# Mutating a minibinder against an LSM domain protein from Lactobacillales

Target sequence: MELEKYVGRDVKIIDCDNKIWIGRVKNIDFAFDHDDYEYDEIGLKAEGYSTTEFVFPENEIKSIEIINQATDES

Starting binder sequence: GESEEEIKRKMRELIIEIREIFTPEDIKSGTPTRAQMREARGDLRELFGYALRLGFEEIAEAIRRFLEEEPLTPREVLEFAEYLYRRIN

The predicted pose of the binder on its target:
């Protein structure tokens, strides 16, 4: 899964625990930059949280889809 | 560098962040996601570091034990966060 195309986009994530997350992808942390990471990771500014950004490694993402209503930019 | 009061303020901010992680539904269900628990454990590890810097040995030991030997539910994390908040004020 190529996660970099979601950076800056509003998304819906269903995680491996079947929780639904709505928010904006703020960043990506590539596995090759870290000795102990097997998967790329994205940071999500989840709706309803004032300061917390949640981290989702690729292997914990069941699905991710863009929910942007007005644009098809990548 | 940082004064004791500045470090305590940062610790309070971390505790408040921990309180935000879990919703009322999460507390009721008792089943946190991995993303939520990962964030909470990270905040607790930061708190551990601050406790060590202040010489708060009893608090640091409590955090270490919580992270290493305790099963973690949303309720347990929030109760521990309340305990820590009371101890540093």
């Amino acid at each position: 899964m190529e996660l970099e195309k979601y950076v800056g986009r509003d998304v819906k994530i269903i995680d491996c625990d079947n929780k639904i997350w709505i928010g904006r992808v703020k960043n990506i942390d590539f596995a090759f930059d870290h000795d102990d990471y097997e998967y790329d990771e994205i940071g999500l500014k989840a709706e309803g949280y004032s300061t917390t950004e949640f981290v989702f490694p690729e292997n914990e993402i069941k699905s991710i889809e863009i929910i942007n209503q007005a644009t098809d930019e990548s | 560098g940082e004064s004791e009061e500045e470090i305590k303020r940062k610790m309070r901010e971390l505790i408040i962040e921990i309180r935000e992680i879990f919703t009322p539904e999460d507390i009721k269900s008792g089943t946190p996601t991995r993303a939520q628990m990962r964030e909470a454990r990270g905040d607790l590890r930061e708190l551990f570091g601050y406790a060590l810097r202040l010489g708060f040995e009893e608090i640091a030991e409590a955090i270490r034990r919580f992270l290493e030997e305790e099963p973690l539910t949303p309720r347990e994390v929030l109760e521990f966060a309340e305990y820590l908040y009371r101890r540093i004020n």

Every structure and outcome here is a computed prediction, and none is a laboratory measurement.

## Round 1: serine in place of Glu20, valine in place of Gln36

The parent, meaning the best design so far, is the starting binder. Its Glu20, in helix 1, touches target Tyr49 and hydrogen-bonds to target Ser50, Thr51 and Thr52. Its Gln36, in helix 3, rests against target Trp21 and Phe54. Would this variant outcompete the parent?

Result: No, it is predicted to lose. The variant cannot be placed reliably on the target. Both replacements are shorter and may fall short of their partners.

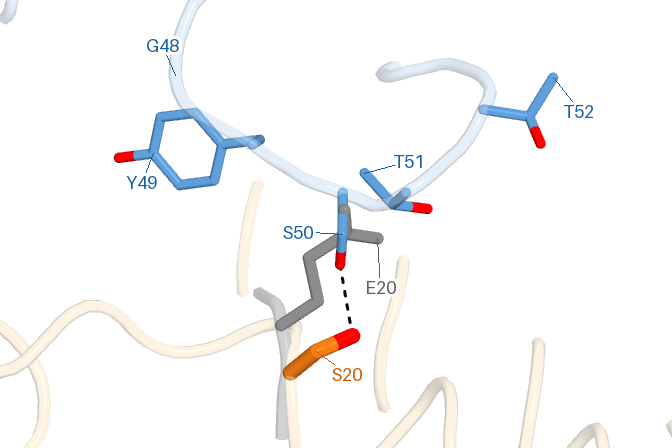
Serine in place of Glu20, with the old side chain gray, the new one orange and target residues Gly48 to Thr52 blue. Only one of the repeated predictions is pictured each time, with dashes for its possible hydrogen bonds; the text follows the consensus of the predictions, so the two can differ.

## Round 2: glycine in place of Ala35

Binder Ala35, in helix 3, touches target Phe56. Is the glycine version a better binder?

Result: No, it is predicted to be poorer, with no dependable binding position. Glycine removes the methyl group that meets the aromatic ring and probably also loosens the helix.

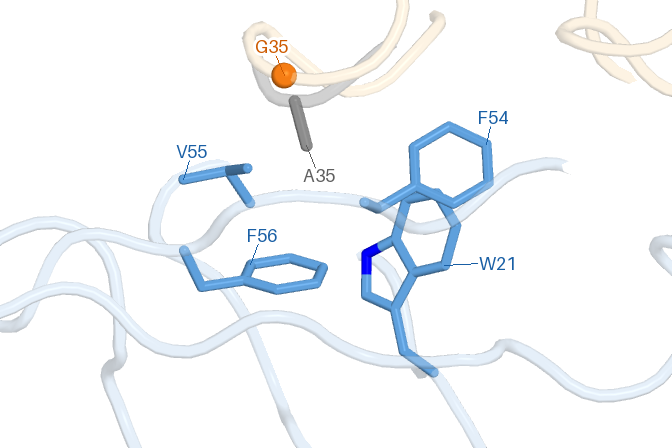
Glycine in place of Ala35, overlaid on the parent's pose, near target Trp21, Phe54 and Phe56.

## Round 3: tyrosine in place of Glu20, isoleucine in place of Gln36, asparagine in place of Arg38

Binder Glu20 meets the target's Tyr49 to Thr52 loop, and Gln36 meets target Trp21 and Phe54. Binder Arg38, in helix 3, hydrogen-bonds to the target's Val55 backbone, touches Pro57 and forms a salt bridge with Glu60. Do these mutations damage binding?

Result: They do; predicted binding suffers. The docking becomes uncertain. Asparagine cannot keep the salt bridge, but any of the three mutations could be responsible.

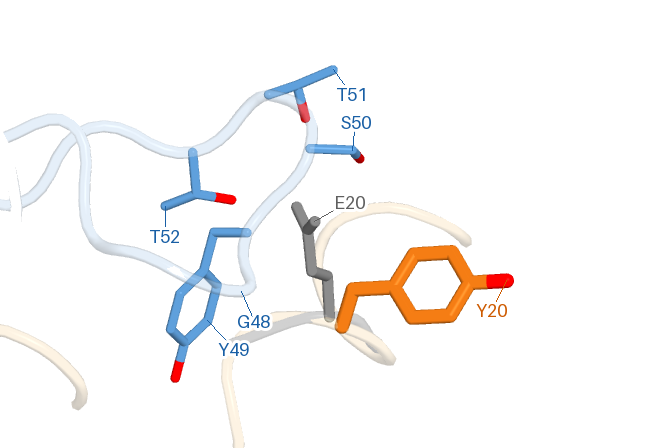
Tyrosine in place of Glu20, overlaid on the parent's pose, beside target Gly48 to Thr52.

## Round 4: alanine in place of Glu20, glutamate in place of Ala35

Binder Glu20 hydrogen-bonds to target Ser50, Thr51 and Thr52, while binder Ala35 touches target Phe56. Does the variant hold on any differently?

Result: Yes, its predicted hold weakens. No clear arrangement emerges. Alanine's side chain cannot hydrogen-bond, and glutamate brings charge to a nonpolar spot, so either could contribute.

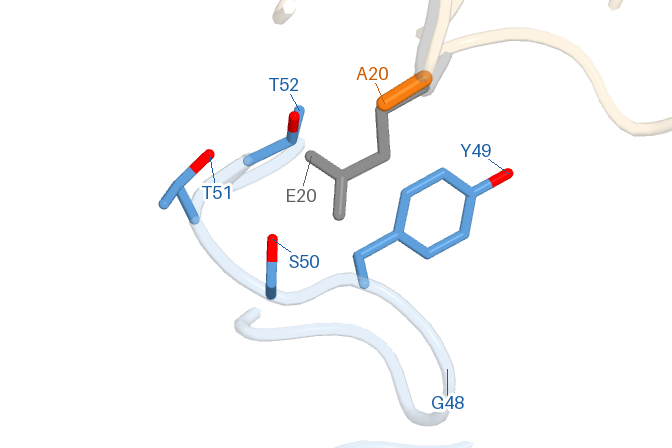
Alanine in place of Glu20, overlaid on the parent's pose, beside target Gly48 to Thr52.

## Round 5: alanine in place of Glu25 and Lys28, lysine in place of Arg34

Binder Glu25 and Lys28, in helix 2, make no lasting target contact. Binder Arg34, in helix 3, touches target Cys16 and Glu60, and its backbone hydrogen-bonds to target Asp17. Is this variant an improvement?

Result: Yes, a predicted improvement, and it becomes the parent. Lys34 keeps those contacts and adds a salt bridge to target Asp17, while both alanines stay clear of the target. Binder Thr23 now touches target Tyr49, and binder Asp26 hydrogen-bonds to it. Binder Glu20 lets go of target Tyr49, Ser50 and Thr52. The new charge pair may help, but lysine's share is not isolated.

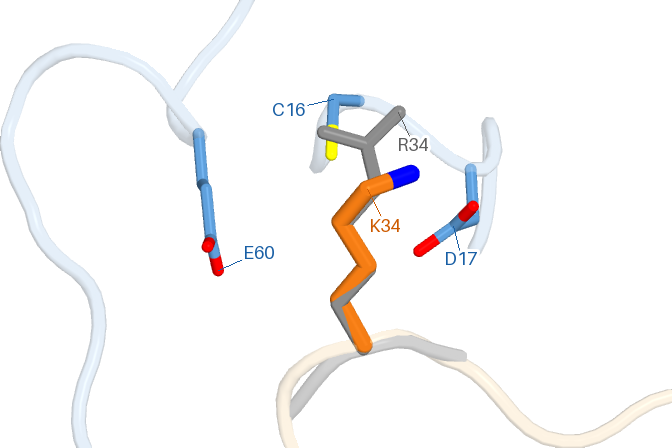
Lysine in place of Arg34, with target Cys16, Asp17 and Glu60.

## Round 6: glutamine in place of Glu20, serine in place of Ala35

Binder Glu20 now hydrogen-bonds to target Thr51, and binder Ala35 touches target Phe54 and Phe56. What is the net effect on binding?

Result: A large predicted loss, with no trustworthy placement. Though similar in size to the originals, glutamine removes a charge and serine puts a hydroxyl against aromatic rings. Either may matter.

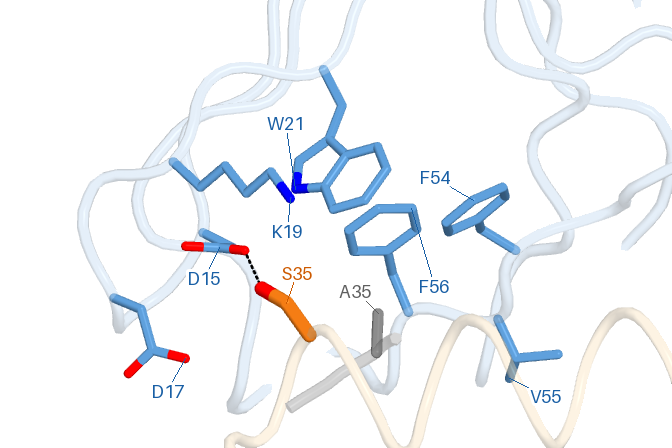
Serine in place of Ala35, near target Trp21, Phe54 and Phe56.

## Round 7: tyrosine in place of Thr33 and Arg38, phenylalanine in place of Gln36

Binder Thr33, in the loop before helix 3, touches target Asp17, Lys19 and Trp21. Binder Gln36 meets target Trp21 and Phe54, and Arg38 links to target Val55, Pro57 and Glu60. Would this variant outcompete the parent?

Result: No, it is predicted to lose badly. Its position on the target is unresolved. Three new rings may crowd the interface, and tyrosine lacks arginine's charge.

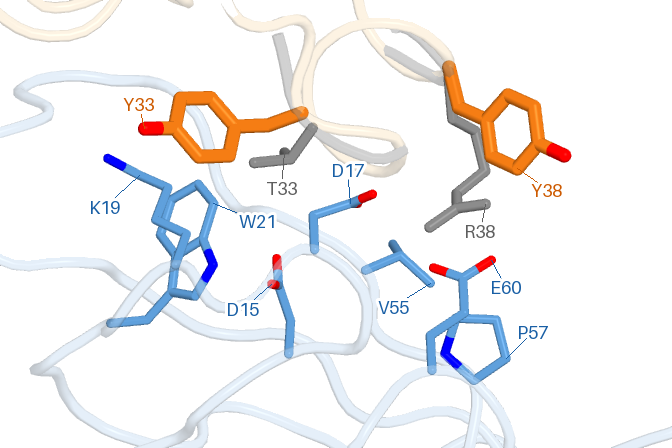
Tyrosine in place of Thr33 and Arg38, overlaid on the parent's pose, near target Asp17, Lys19, Trp21, Val55, Pro57 and Glu60.

## Round 8: isoleucine in place of Pro74

Binder Pro74 sits in helix 5, without lasting target contact. Does isoleucine make a better binder?

Result: Yes, it is predicted to be better, and it becomes the parent. Ile74 also stays off the target, and binder Thr33 loses touch with target Trp21. The contacts do not explain the gain, which may arise within the binder's own fold.

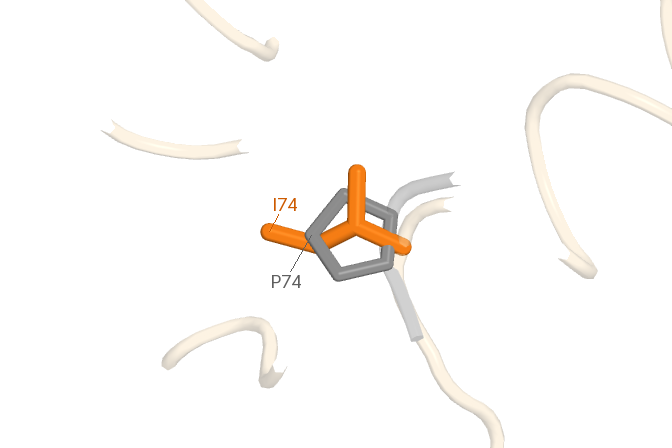
Isoleucine in place of Pro74, with no target residue close enough to draw.

## Round 9: alanine in place of Glu39, glycine in place of Pro71

Binder Glu39, in helix 3, touches target Thr52 and Phe54. Binder Pro71 lies in a loop with no persistent target contact. Do these mutations damage binding?

Result: They don't; predicted binding improves, and both carry forward into the new parent. Ala39 touches only target Phe54, binder Arg38 now also rests against target Val55, and Gly71 stays off the interface. A small nonpolar group may suit the phenylalanine better than a charged one, though the loop mutation could also contribute.

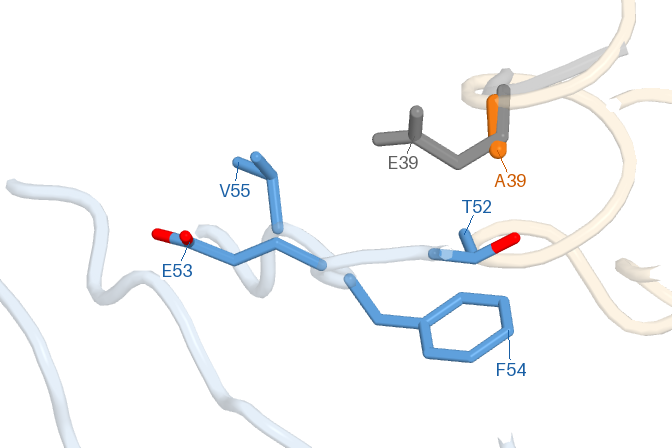
Alanine in place of Glu39, beside target Thr52 to Val55.

## Round 10: tyrosine in place of Glu20, glycine in place of Lys34, arginine in place of Gln36

Binder Glu20 hydrogen-bonds to target Thr51, Lys34 pairs with target Asp17, and Gln36 touches target Trp21 and Phe54. Does the variant hold on any differently?

Result: Yes, it is predicted to hold far less well, and no convincing complex forms. Glycine gives up the salt bridge and may weaken helix 3, while the larger tyrosine and arginine may fit poorly.

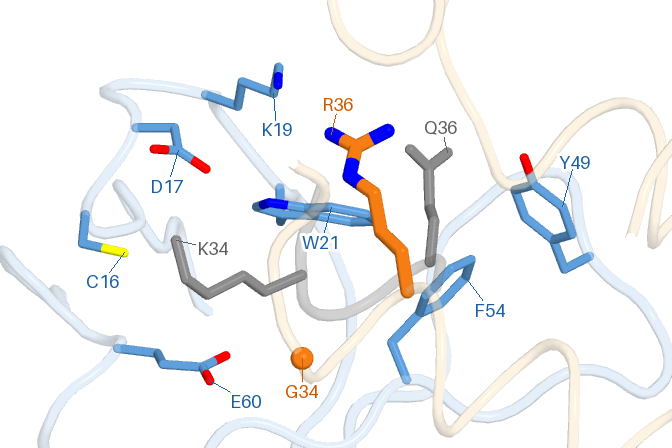
Arginine in place of Gln36 and glycine in place of Lys34, near target Asp17, Trp21 and Phe54.

## Round 11: glycine in place of Asp26

Binder Asp26, in helix 2, forms a salt bridge with target Lys19 and a hydrogen bond with target Tyr49. Is glycine an improvement?

Result: No, a large predicted regression. Gly26 keeps neither link. Binder Thr23 leaves target Tyr49, and binder Ala35 and Gln36 leave target Phe54. Binder Glu17 gains contact with target Thr52, and Glu20 with target Tyr49 and Ser50, without making up the loss. The aspartate probably anchors the binder's orientation.

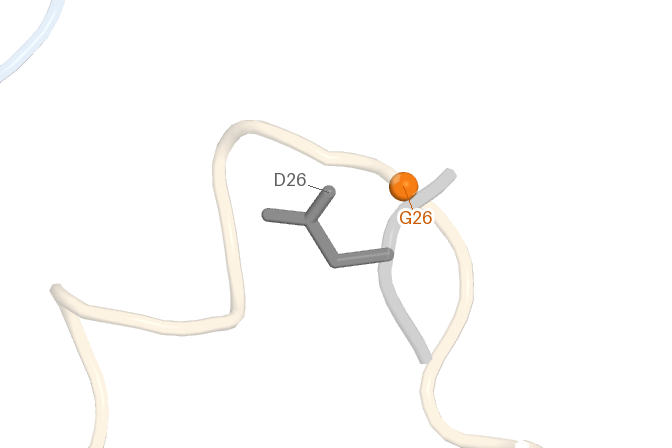
Glycine in place of Asp26, with the parent overlaid on the new pose and no target residue close enough to draw.

## Round 12: valine in place of Arg38

Binder Arg38 touches target Val55 and Pro57, hydrogen-bonds to the Val55 backbone and pairs with target Glu60. What is the net effect on binding?

Result: A predicted net loss. Val38 makes no lasting target contact, probably because it has neither arginine's reach nor its charged tip.

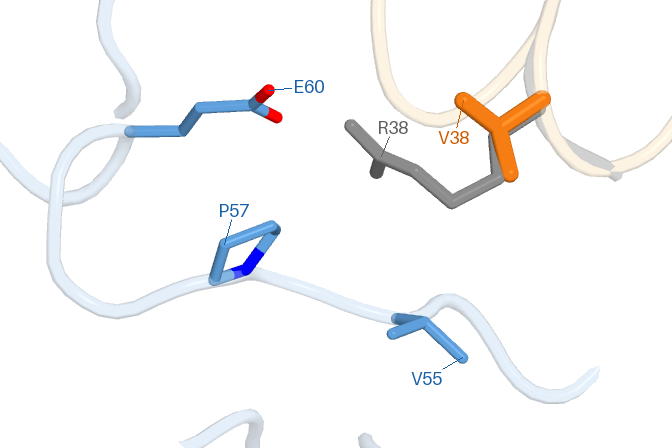
Valine in place of Arg38, with target Val55, Pro57 and Glu60.

## Round 13: arginine in place of Glu20, leucine in place of Ile21, glutamine in place of Arg38

In helix 1, binder Glu20 hydrogen-bonds to target Thr51 and Ile21 touches target Phe54. Binder Arg38 engages target Val55, Pro57 and Glu60. Would this variant outcompete the parent?

Result: No, it is expected to lose by a wide margin. It finds no reliable seat on the target. Reversing one charge and removing another are plausible causes, but the effects cannot be separated.

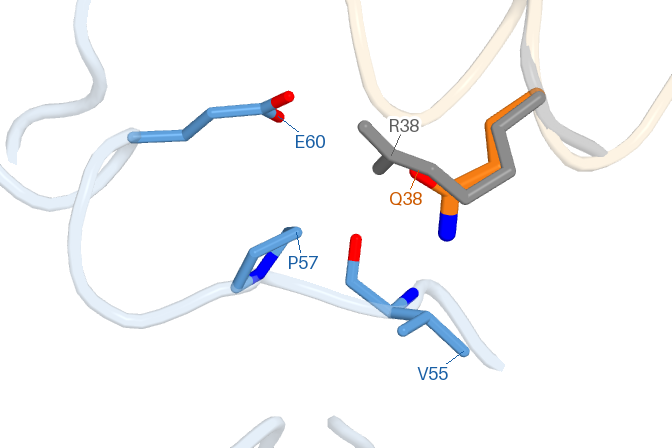
Glutamine in place of Arg38, overlaid on the parent's pose, with target Val55, Pro57 and Glu60.

## Round 14: leucine in place of Ile21, tyrosine in place of Lys34

Binder Ile21 touches target Phe54. Binder Lys34 touches target Cys16 and Glu60 and pairs with target Asp17. Is this version a better binder?

Result: No, it is predicted to be poorer. Leu21 keeps target Phe54 and adds Thr51. Tyr34 retains lysine's neighbors and backbone hydrogen bond, but not the salt bridge. Binder Glu20 loses its bond to target Thr51, and Arg38 stops resting against target Val55. The lost polar links may outweigh the added contact.

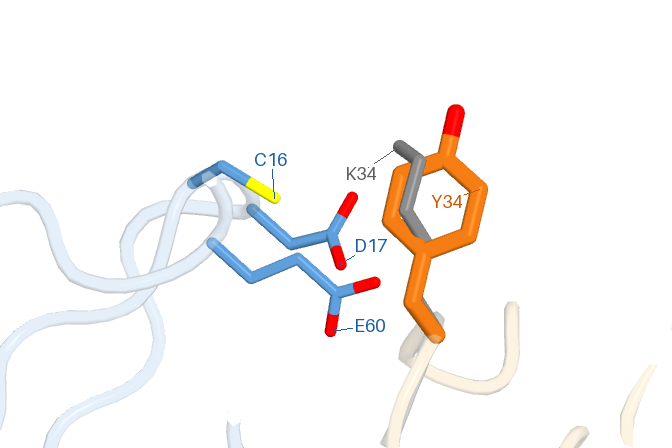
Tyrosine in place of Lys34, with target Cys16, Asp17 and Glu60.

## Round 15: glycine in place of Ala39

Binder Ala39 rests against target Phe54. Does glycine damage binding?

Result: It does; predicted binding suffers greatly. Gly39 only grazes target Thr52, Glu53 and Phe54. Binder Glu20 loses its bond to target Thr51, and binder Thr23 and Asp26 release target Tyr49, while binder Glu17 picks up target Tyr49 and Ser50. Alanine's methyl group probably both seats helix 3 and steadies it.

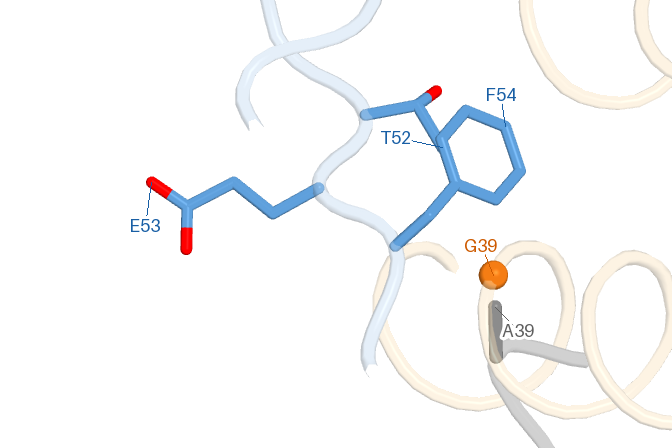
Glycine in place of Ala39, beside target Thr52, Glu53 and Phe54.

## Round 16: phenylalanine in place of Lys34, lysine in place of Arg38

Binder Lys34 and Arg38 form salt bridges with target Asp17 and Glu60, respectively. Does the variant hold on any differently?

Result: Yes, the modelled hold weakens. Phe34 keeps the backbone bond to target Asp17 and touches target Pro57 and Glu60. Lys38 touches target Val55 without bonding to its backbone, and pairs with target Glu41. Both original salt bridges are gone, and the new one apparently does not compensate.

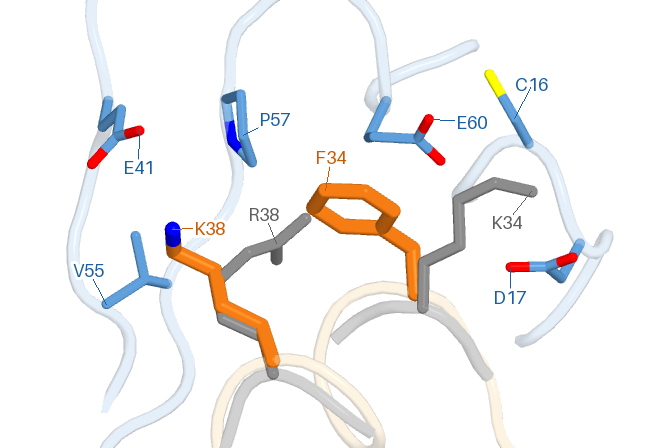
Phenylalanine in place of Lys34 and lysine in place of Arg38, near target Asp17, Glu41, Val55, Pro57 and Glu60.

## Round 17: isoleucine in place of Asp26, proline in place of Lys34

Binder Asp26 links to target Lys19 and Tyr49. Binder Lys34 engages target Asp17 through both backbone and side chain. Is this variant an improvement?

Result: No, a steep predicted regression, with the docking left in doubt. Neither replacement can form a salt bridge, and proline also lacks a backbone NH to donate a hydrogen bond.

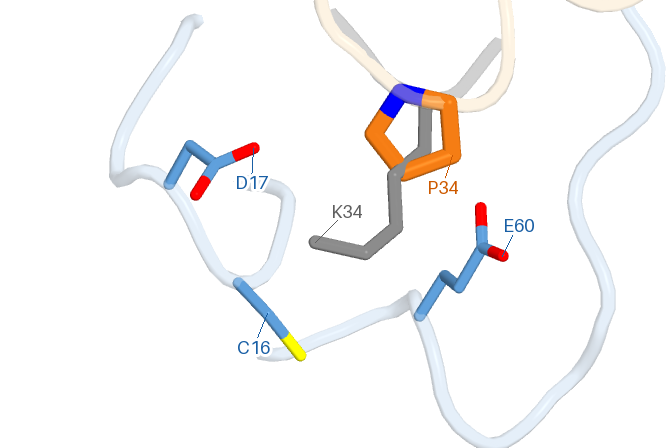
Proline in place of Lys34, with target Cys16, Asp17 and Glu60.

## Round 18: methionine in place of Arg38

Binder Arg38 lies along target Val55 and Pro57, bonding to the Val55 backbone and to Glu60. What is the net effect on binding?

Result: A predicted net loss. Met38 still touches target Val55 and Pro57 but makes neither polar link. Together with the valine result, this suggests that arginine's charged, hydrogen-bonding tip matters beyond its length.

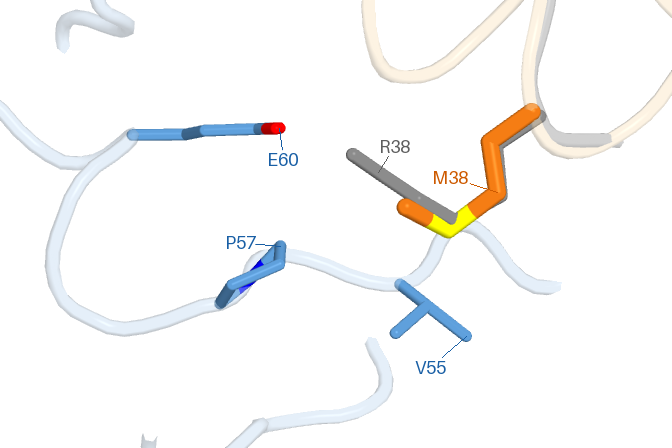
Methionine in place of Arg38, with target Val55, Pro57 and Glu60.

## The overall best design

The best design is the round 9 variant, which carries the mutations of rounds 5, 8 and 9. It is predicted to bind far better than the starting binder, with a confidently modelled interface.

Final binder sequence: GESEEEIKRKMRELIIEIREIFTPADIASGTPTKAQMRAARGDLRELFGYALRLGFEEIAEAIRRFLEEEGLTIREVLEFAEYLYRRIN

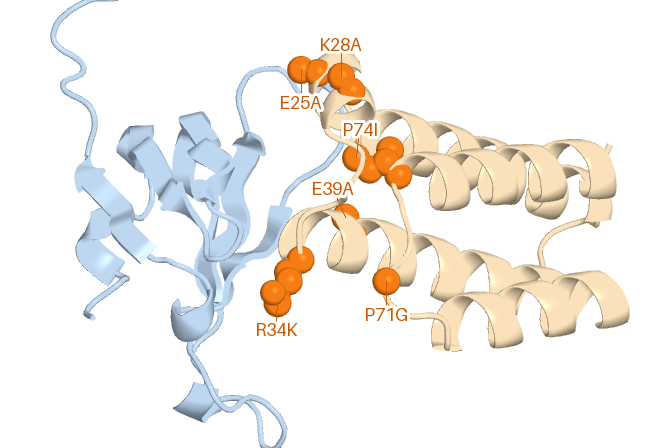
The whole final complex, with the target pale blue, the binder pale orange and side chains that differ from the start as orange spheres.

## What this target wants from a binder

The predictions favor small nonpolar side chains against the target's aromatic strand residues, flanked by complementary charges. Binder Ala35 and Ala39 suit target Phe54 and Phe56. Binder Asp26 supplies an acid for target Lys19 and Tyr49, and Arg38 a long, basic side chain for the target's Val55 backbone and Glu60. Single mutations support all four positions.

The predictions also favor binder Lys34 opposite target Asp17, polar Glu20 beside target Thr51, nonpolar Ile21 against target Phe54, Thr33 by target Asp17 and Lys19, and Gln36 over target Trp21 and Phe54. These positions change only in combinations, so their individual needs are less certain. Away from the interface, binder Ile74 is favored over proline.

The predictions argue against glycine at binder positions 26, 35 and 39, and against uncharged replacements for Arg38. More tentatively, they disfavor polar groups at position 35 and added aromatic bulk on the contact face of helix 3.